The target is a DUF4440 domain-containing protein from Roseobacteraceae.

Target sequence: MPIPSDPIAKPDEFPAALARAWNRHCGQSIAALFTEDADFVNVSGLWWQGREAIAKPHDKLLQAAAYGQTTLTPDRTRTRYLTECMAQIMCQFTLSGRMHMDGSPREIQLWMVTALLQRQKAKEWLALNAQFTGITAGSEALIAMGKITRPDHITPRDL

Starting binder sequence: MEEYLKDIKEIIKKAQKLEDKEIKEKIFDELEKILKDLLEKSKKKGDSPEIYKKILNLADFNEEVSVYSN

This is the structural model for those sequences.
């Protein structure tokens, strides 16, 4: 069943629009936020090119037991206009509601999304590109404390 | 049981490397059925939580590889 278009009037709306599309659990709705030839890099590093290649894996994922009840929630966002017609979006998301095969809950995931949006016409923006990165609790905690422990450092000079 | 789960894990890893997407998906679908059956049997037998969790983690791995493998 086709889902009505929900055009983005300004790039700031992209994180909420992406969350709405994900929460409909419809890969076509996700792909509709992108240009026909967009580049999408998922959280596992797979590179999908074009709307069909974006839609199909998301349809499969969001219909699977593990992800079919998930909720994507935007948090901190930043919009930077590069030109009148191009904007960079940075957005953190929380993914909740993942399940194990036996229906028991899994821990939430944190994602960082970087996207490049292009104005198609007045009050209509689409993403040319999006890259998703998973945030692990250990890595996030180490960055938040201002320290990184590396095996090749014998005496780190962090204060 | 440990040996059987090790064999399943190796099958997943080998299937991940196959070029034929249709055959890959059939293999992952069949492994999903096997892993569901193992979870049900483990629950009925009252296996330790450690054994049950190993089966569950392997089932999660199979699903993730199935979705994200190209």
């Amino acid at each position: 069943m086709p889902i009505p278009s929900d055009p983005i009037a300004k790039p700031d709306e992209f994180p909420a629009a992406l969350a709405r599309a994900w929460n409909r659990h419809c890969g076509q709705s996700i792909a509709a936020l992108f240009t026909e030839d967009a580049d999408f890099v998922n959280v596992s590093g797979l590179w999908w090119q074009g709307r069909e290649a974006i839609a199909k894996p998301h349809d499969k994922l969001l219909q699977a037991a593990a992800y079919g009840q998930t909720t994507l929630t935007p948090d901190r966002t930043r919009t930077r206009y590069l030109t009148e017609c191009m904007a960079q979006i940075m957005c953190q998301f929380t993914l909740s509601g993942r399940m194990h095969m036996d229906g028991s809950p899994r821990e939430i995931q944190l994602w960082m999304v970087t996207a490049l949006l292009q104005r198609q016409k007045a009050k209509e923006w689409l993403a040319l590109n999006a890259q998703f990165t998973g945030i692990t609790a250990g890595s996030e905690a180490l960055i938040a404390m201002g320290k990184i422990t590396r095996p090749d450092h014998i005496t780190p000079r962090d204060l | 049981m440990e040996e059987y789960l090790k064999d399943i894990k190796e099958i997943i890893k080998k299937a991940q490397k196959l070029e034929d997407k249709e055959i890959k998906e059939k293999i992952f679908d069949e492994l999903e059925k096997i892993l569901k059956d193992l979870l049900e049997k483990s629950k009925k037998k009252g296996d330790s939580p450690e054994i049950y969790k190993k089966i569950l983690n392997l089932a999660d791995f199979n699903e993730e590889v199935s979705v994200y493998s190209n």

All structures and outcomes below are computed predictions, and none has been confirmed by experiment.

## Variant 1: Y52→K, D60→Q

Y52→K with D60→Q, both in binder helix 3, ranks far below the starting design, which serves as the reference. In the reference, Y52 hydrogen-bonds to target D102, while D60 hydrogen-bonds to target H100 and lies against R106. The variant cannot be placed reliably on the target. Losing an aromatic ring or a negative charge beside arginine could each be responsible.

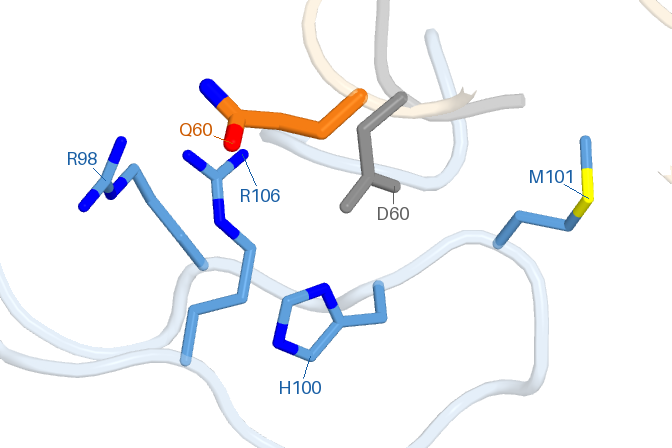
Binder D60→Q, with the old side chain in gray, the new one in orange, and target R98, H100, M101 and R106 in blue. Here and below, any dashes link polar atoms that lie close in one sampled model; the description keeps to bonds found in a majority of the models.

## Variant 2: Y52→N, D60→W

Changing the same positions by Y52→N and D60→W is computed to be strongly unfavorable, and no dependable binding geometry emerges. Asparagine may be too short to reach target D102, while tryptophan puts a bulky, neutral ring where a small acid meets target H100 and R106.

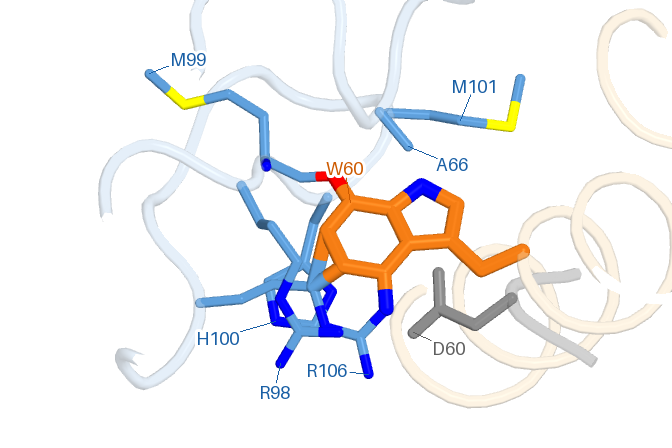
Binder D60→W with target A66, R98, M99, H100, M101 and R106.

## Variant 3: E25→R, L56→F

The pair E25→R and L56→F scores far below the reference. Binder E25, in helix 2, forms a salt bridge with target K60, and L56, in helix 3, rests on target H100, M101 and D102. Arginine may repel the lysine and phenylalanine may crowd that loop, although the predicted complex is too uncertain to show either.

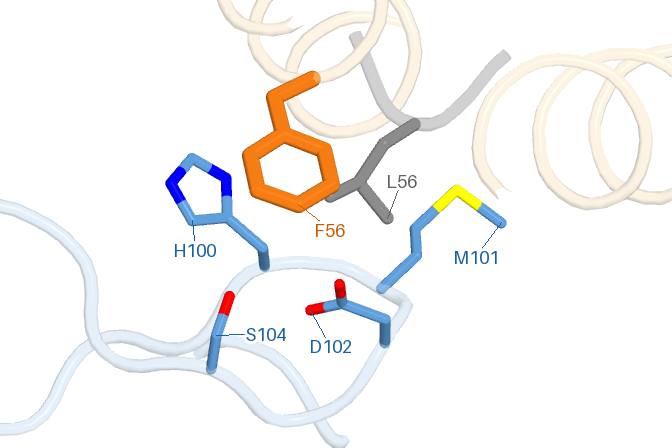
Binder L56→F with target H100, M101, D102 and S104.

## Variant 4: A59→Y, D60→Q

Together, A59→Y and D60→Q are expected to hurt substantially, and the binder's position becomes uncertain. In the reference, the methyl group of binder A59 sits against target M101, where tyrosine may not fit. Glutamine again removes the charge beside target R106, so the loss cannot be assigned to size alone.

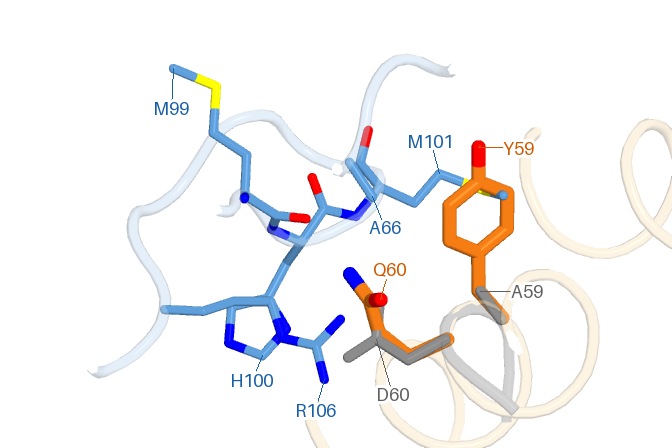
Binder A59→Y and D60→Q, overlaid on the reference pose, with target A66, M99, H100, M101 and R106.

## Variant 5: L56→P, E64→I

With L56→P and E64→I, the design ranks much worse and has no well-defined placement. Proline lacks a backbone amide hydrogen and probably distorts helix 3 where L56 meets the target's H100–D102 loop. Isoleucine, being nonpolar, cannot maintain the salt bridge from binder E64 to target R106.

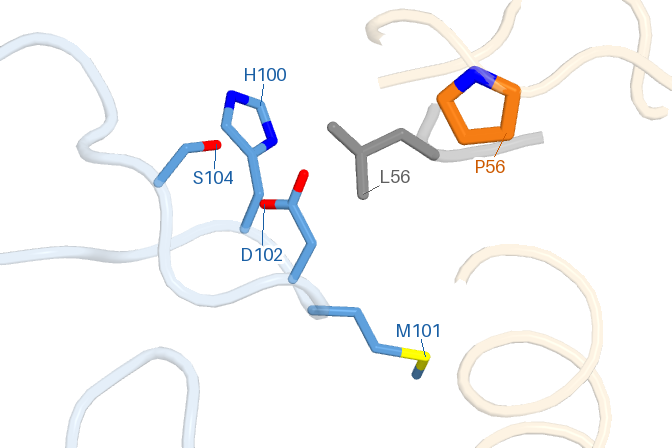
Binder L56→P, overlaid on the reference pose, with target H100, M101, D102 and S104.

## Variant 6: E32→K, Y52→R, D60→V

The combination of E32→K, Y52→R and D60→V ranks far lower than the reference. The original residues contact target M101, D102 and H100, respectively, but the new contacts cannot be determined. Valine has no side-chain hydrogen bond to offer, and the more positive surface may be a poor match for target R106.

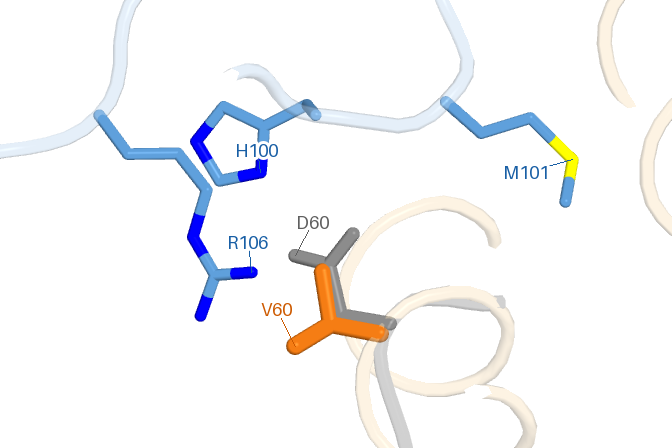
Binder D60→V, overlaid on the reference pose, with target H100, M101 and R106.

## Variant 7: L39→I, V67→L, S69→T

A variant carrying L39→I, V67→L and S69→T scores above the reference and replaces it. Near the end of helix 3, binder V67 contacts target L61, whereas the longer leucine also reaches K60 and A64. Binder I39 keeps the contact with target M101, and position 69 goes from grazing target L46 to grazing K60.

Broader nonpolar packing at binder position 67 is a plausible explanation, though no substitution is isolated. The gain comes despite losing the binder's E25 salt bridge to target K60, its L56 contact with target M101, and its E63 hydrogen bond to the backbone of target A66.

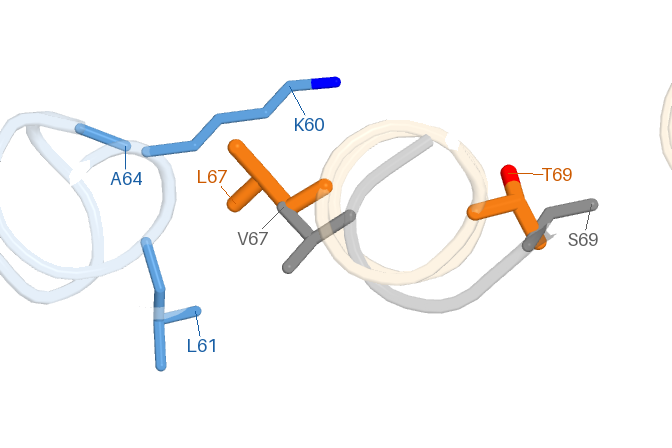
Binder V67→L and S69→T with target K60, L61 and A64.

## Variant 8: Q16→K, Y68→F

Adding Q16→K and Y68→F is computed to be favorable, and both are carried forward. Binder Y68 lies against target L46 and L61. F68 instead meets target V43, L61 and Y67 and makes backbone hydrogen bonds with N42 and S44. The salt bridge from binder E25 to target K60 also returns.

Without its hydroxyl, the ring may settle more easily among these largely nonpolar side chains. Position 16, in helix 1, has no persistent target contact before or after, but an indirect contribution remains possible.

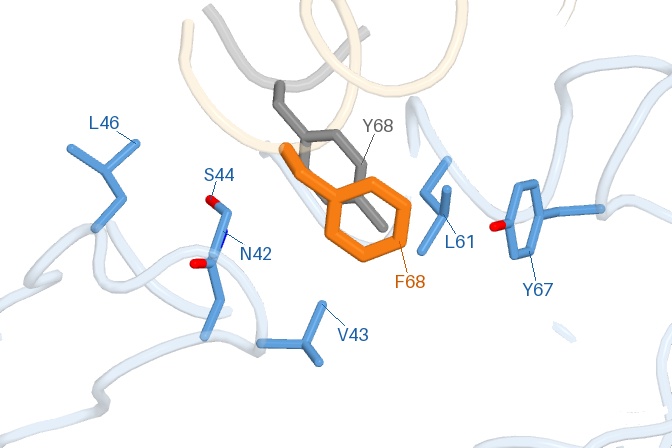
Binder Y68→F with target N42, V43, S44, L46, L61 and Y67.

## Variant 9: E32→K, K43→Y, L67→K

E32→K, K43→Y and L67→K together rank far below the updated reference, leaving the binding geometry unresolved. In the reference, binder E32 only brushes target M101 and K43 has no regular partner, while L67 nestles among target K60, L61, A64 and Y67. Placing a charge in that patch is a likely, though unproven, cause.

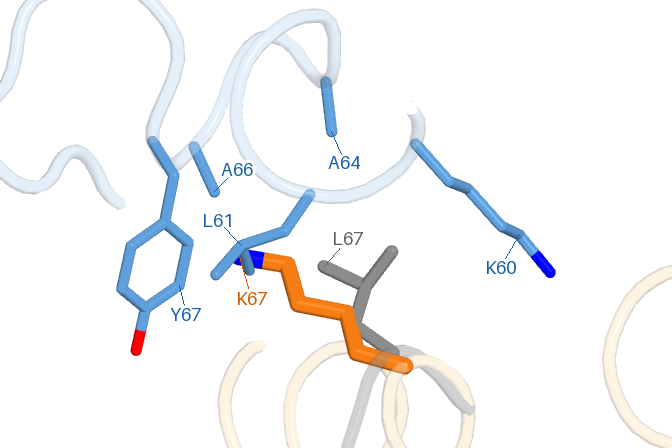
Binder L67→K, overlaid on the reference pose, with target K60, L61, A64, A66 and Y67.

## Variant 10: E25→A, L67→A

Shortening two side chains with E25→A and L67→A is expected to hurt greatly. The salt bridge to target K60 disappears, and binder A67 touches only target L61. The binder also shifts, so F68 loses its packing against target V43 and its backbone hydrogen bonds with N42 and S44. This suggests that one or both original side chains help hold the end of helix 3 in place.

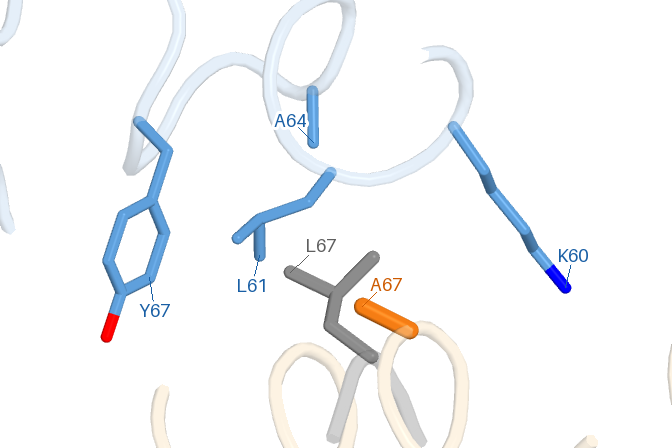
Binder L67→A with target K60, L61, A64 and Y67.

## Variant 11: Y52→F, N57→V

Y52→F paired with N57→V scores much lower than the reference, and no trustworthy arrangement is predicted. Phenylalanine lacks the hydroxyl that lets binder Y52 hydrogen-bond to target D102, while N57 only skims target H100. The hydroxyl may therefore matter here, although valine's modest helix propensity could also contribute.

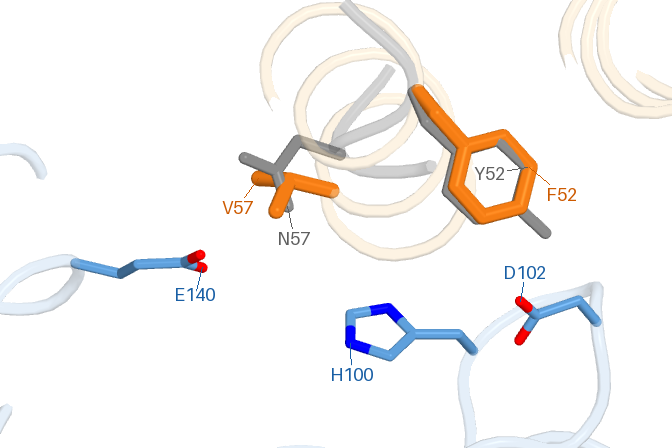
Binder Y52→F and N57→V, overlaid on the reference pose, with target H100, D102 and E140.

## Variant 12: I39→V, L56→G, E63→I

The set I39→V, L56→G and E63→I is computed to be highly unfavorable, with no settled interface. In the reference, binder I39 contacts target M101, L56 contacts target H100 and D102, and E63 lightly touches target A64 and A66. Valine and glycine offer less packing surface, and glycine may also loosen helix 3.

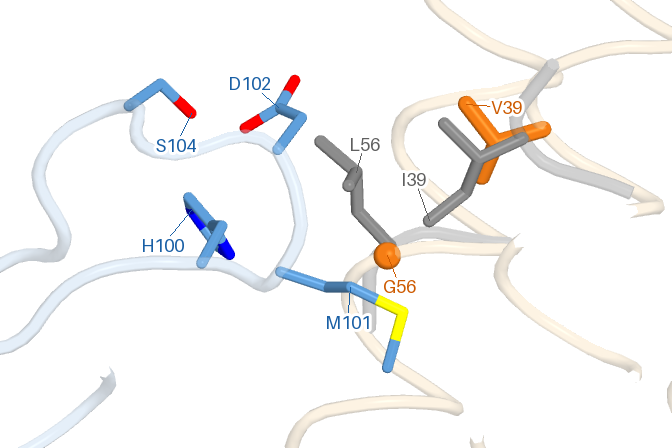
Binder I39→V and L56→G, overlaid on the reference pose, with target H100, M101, D102 and S104.

## Variant 13: E32→I, L67→E

With E32→I and L67→E, the design ranks far worse, and its contacts cannot be read reliably. Binder E32 makes only marginal contact with target M101 in the reference. Glutamate at position 67, like lysine earlier, brings charge to the patch around target L61, consistent with a preference for a nonpolar residue there.

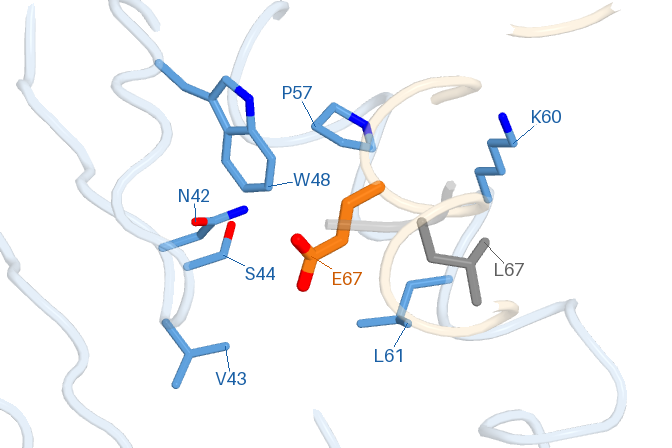
Binder L67→E, overlaid on the reference pose, with target residues including V43, W48, P57, K60 and L61.

## Variant 14: E64→K, L67→F

The variant with E64→K and L67→F scores far below the reference and lacks a credible docking position. In the reference, binder E64 forms salt bridges with target R98 and R106 and hydrogen-bonds to target Y67. Lysine would probably repel both arginines. Phenylalanine may fit the leucine site poorly, but the accompanying charge reversal leaves that open.

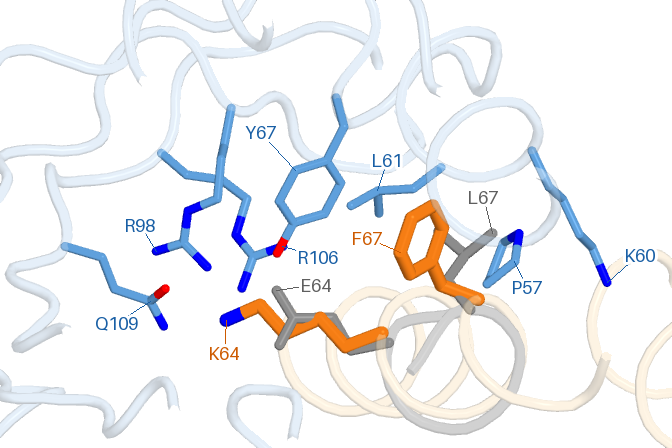
Binder E64→K and L67→F, overlaid on the reference pose, with target residues including K60, L61, Y67, R98 and R106.

## Variant 15: L35→F, E64→D

L35→F and E64→D are expected to help, and this variant becomes the reference. In helix 2, binder L35 scarcely reaches target M101, whereas F35 packs against it, a common pairing of aromatic ring and methionine. Binder D64 retains the salt bridges to target R98 and R106, along with the hydrogen bond and packing with target Y67. The gain may reflect fuller enclosure of the methionine, a shorter and less flexible acid, or both.

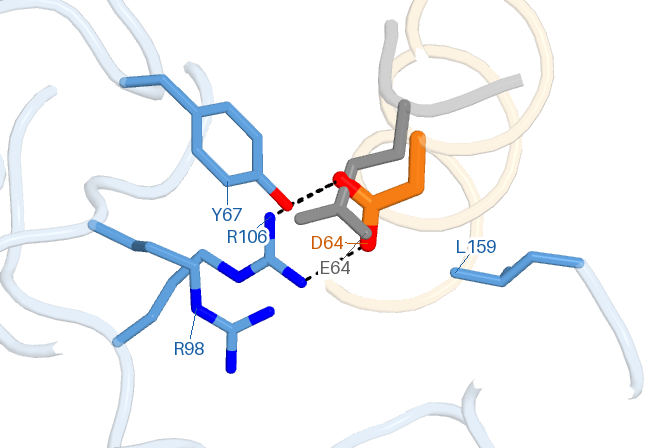
Binder E64→D with target Y67, R98, R106 and L159.

## Variant 16: L56→H, F61→L

Combining L56→H and F61→L ranks much lower than the reference. Histidine keeps leucine's contacts with target H100 and D102, and neither residue at binder position 61 engages the target consistently. Binder E32 gains packing against target M101 while A59 loses it, and target H100 loses a hydrogen bond from binder K53 and packing from binder D60. The direct contacts do not explain the drop, but these neighboring losses suggest a disturbed fit along the loop.

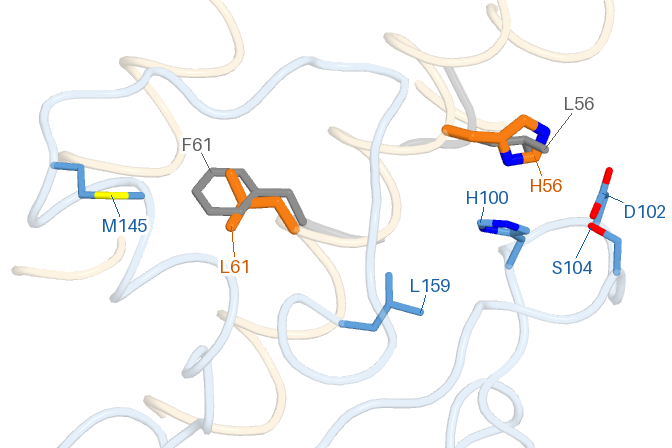
Binder L56→H and F61→L with target H100, D102, S104, M145 and L159.

## What the predictions favor

The best design is variant 15, which ranks far above the start and carries Q16→K, L35→F, L39→I, E64→D, V67→L, Y68→F and S69→T. Its interface is predicted with confidence.

Final binder sequence: MEEYLKDIKEIIKKAKKLEDKEIKEKIFDELEKIFKDLIEKSKKKGDSPEIYKKILNLADFNEDVSLFTN

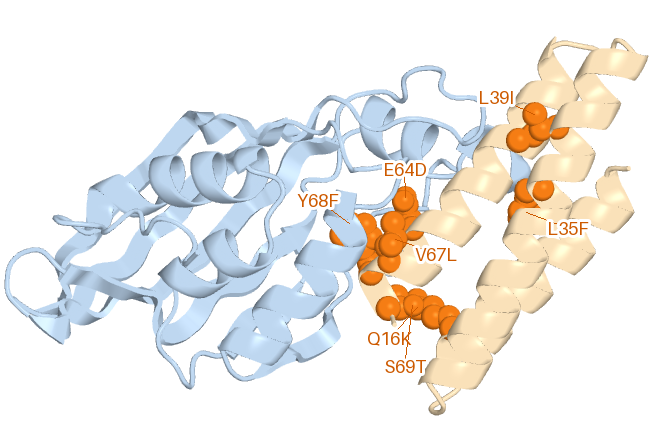
The final complex, with the target in pale blue, the binder in pale orange, and side chains that differ from the start as orange spheres.

Because every variant combines substitutions, preferences at single positions are inferences. The predictions favor surrounding target M101 with nonpolar surface, supplied by binder F35, K36, I39 and a small A59. Along the same loop, they favor leucine at binder position 56 and hydrogen-bonding side chains around it: Y52 for target D102, and K53 and D60 for target H100.

The target's arginines are best met by acids, with binder D60 pairing with R106 and binder D64 with both R98 and R106. At the end of helix 3, hydrophobic L67 and F68 cover target L61 and Y67, and F68 adds a backbone hydrogen bond with target N42.

The predictions argue against removing the acids at binder positions 60 and 64, charging or truncating position 67, replacing Y52 or L56, and adding bulk at position 59. At the interface, they favor conservative adjustments of size and shape that extend nonpolar packing while keeping those acids in place.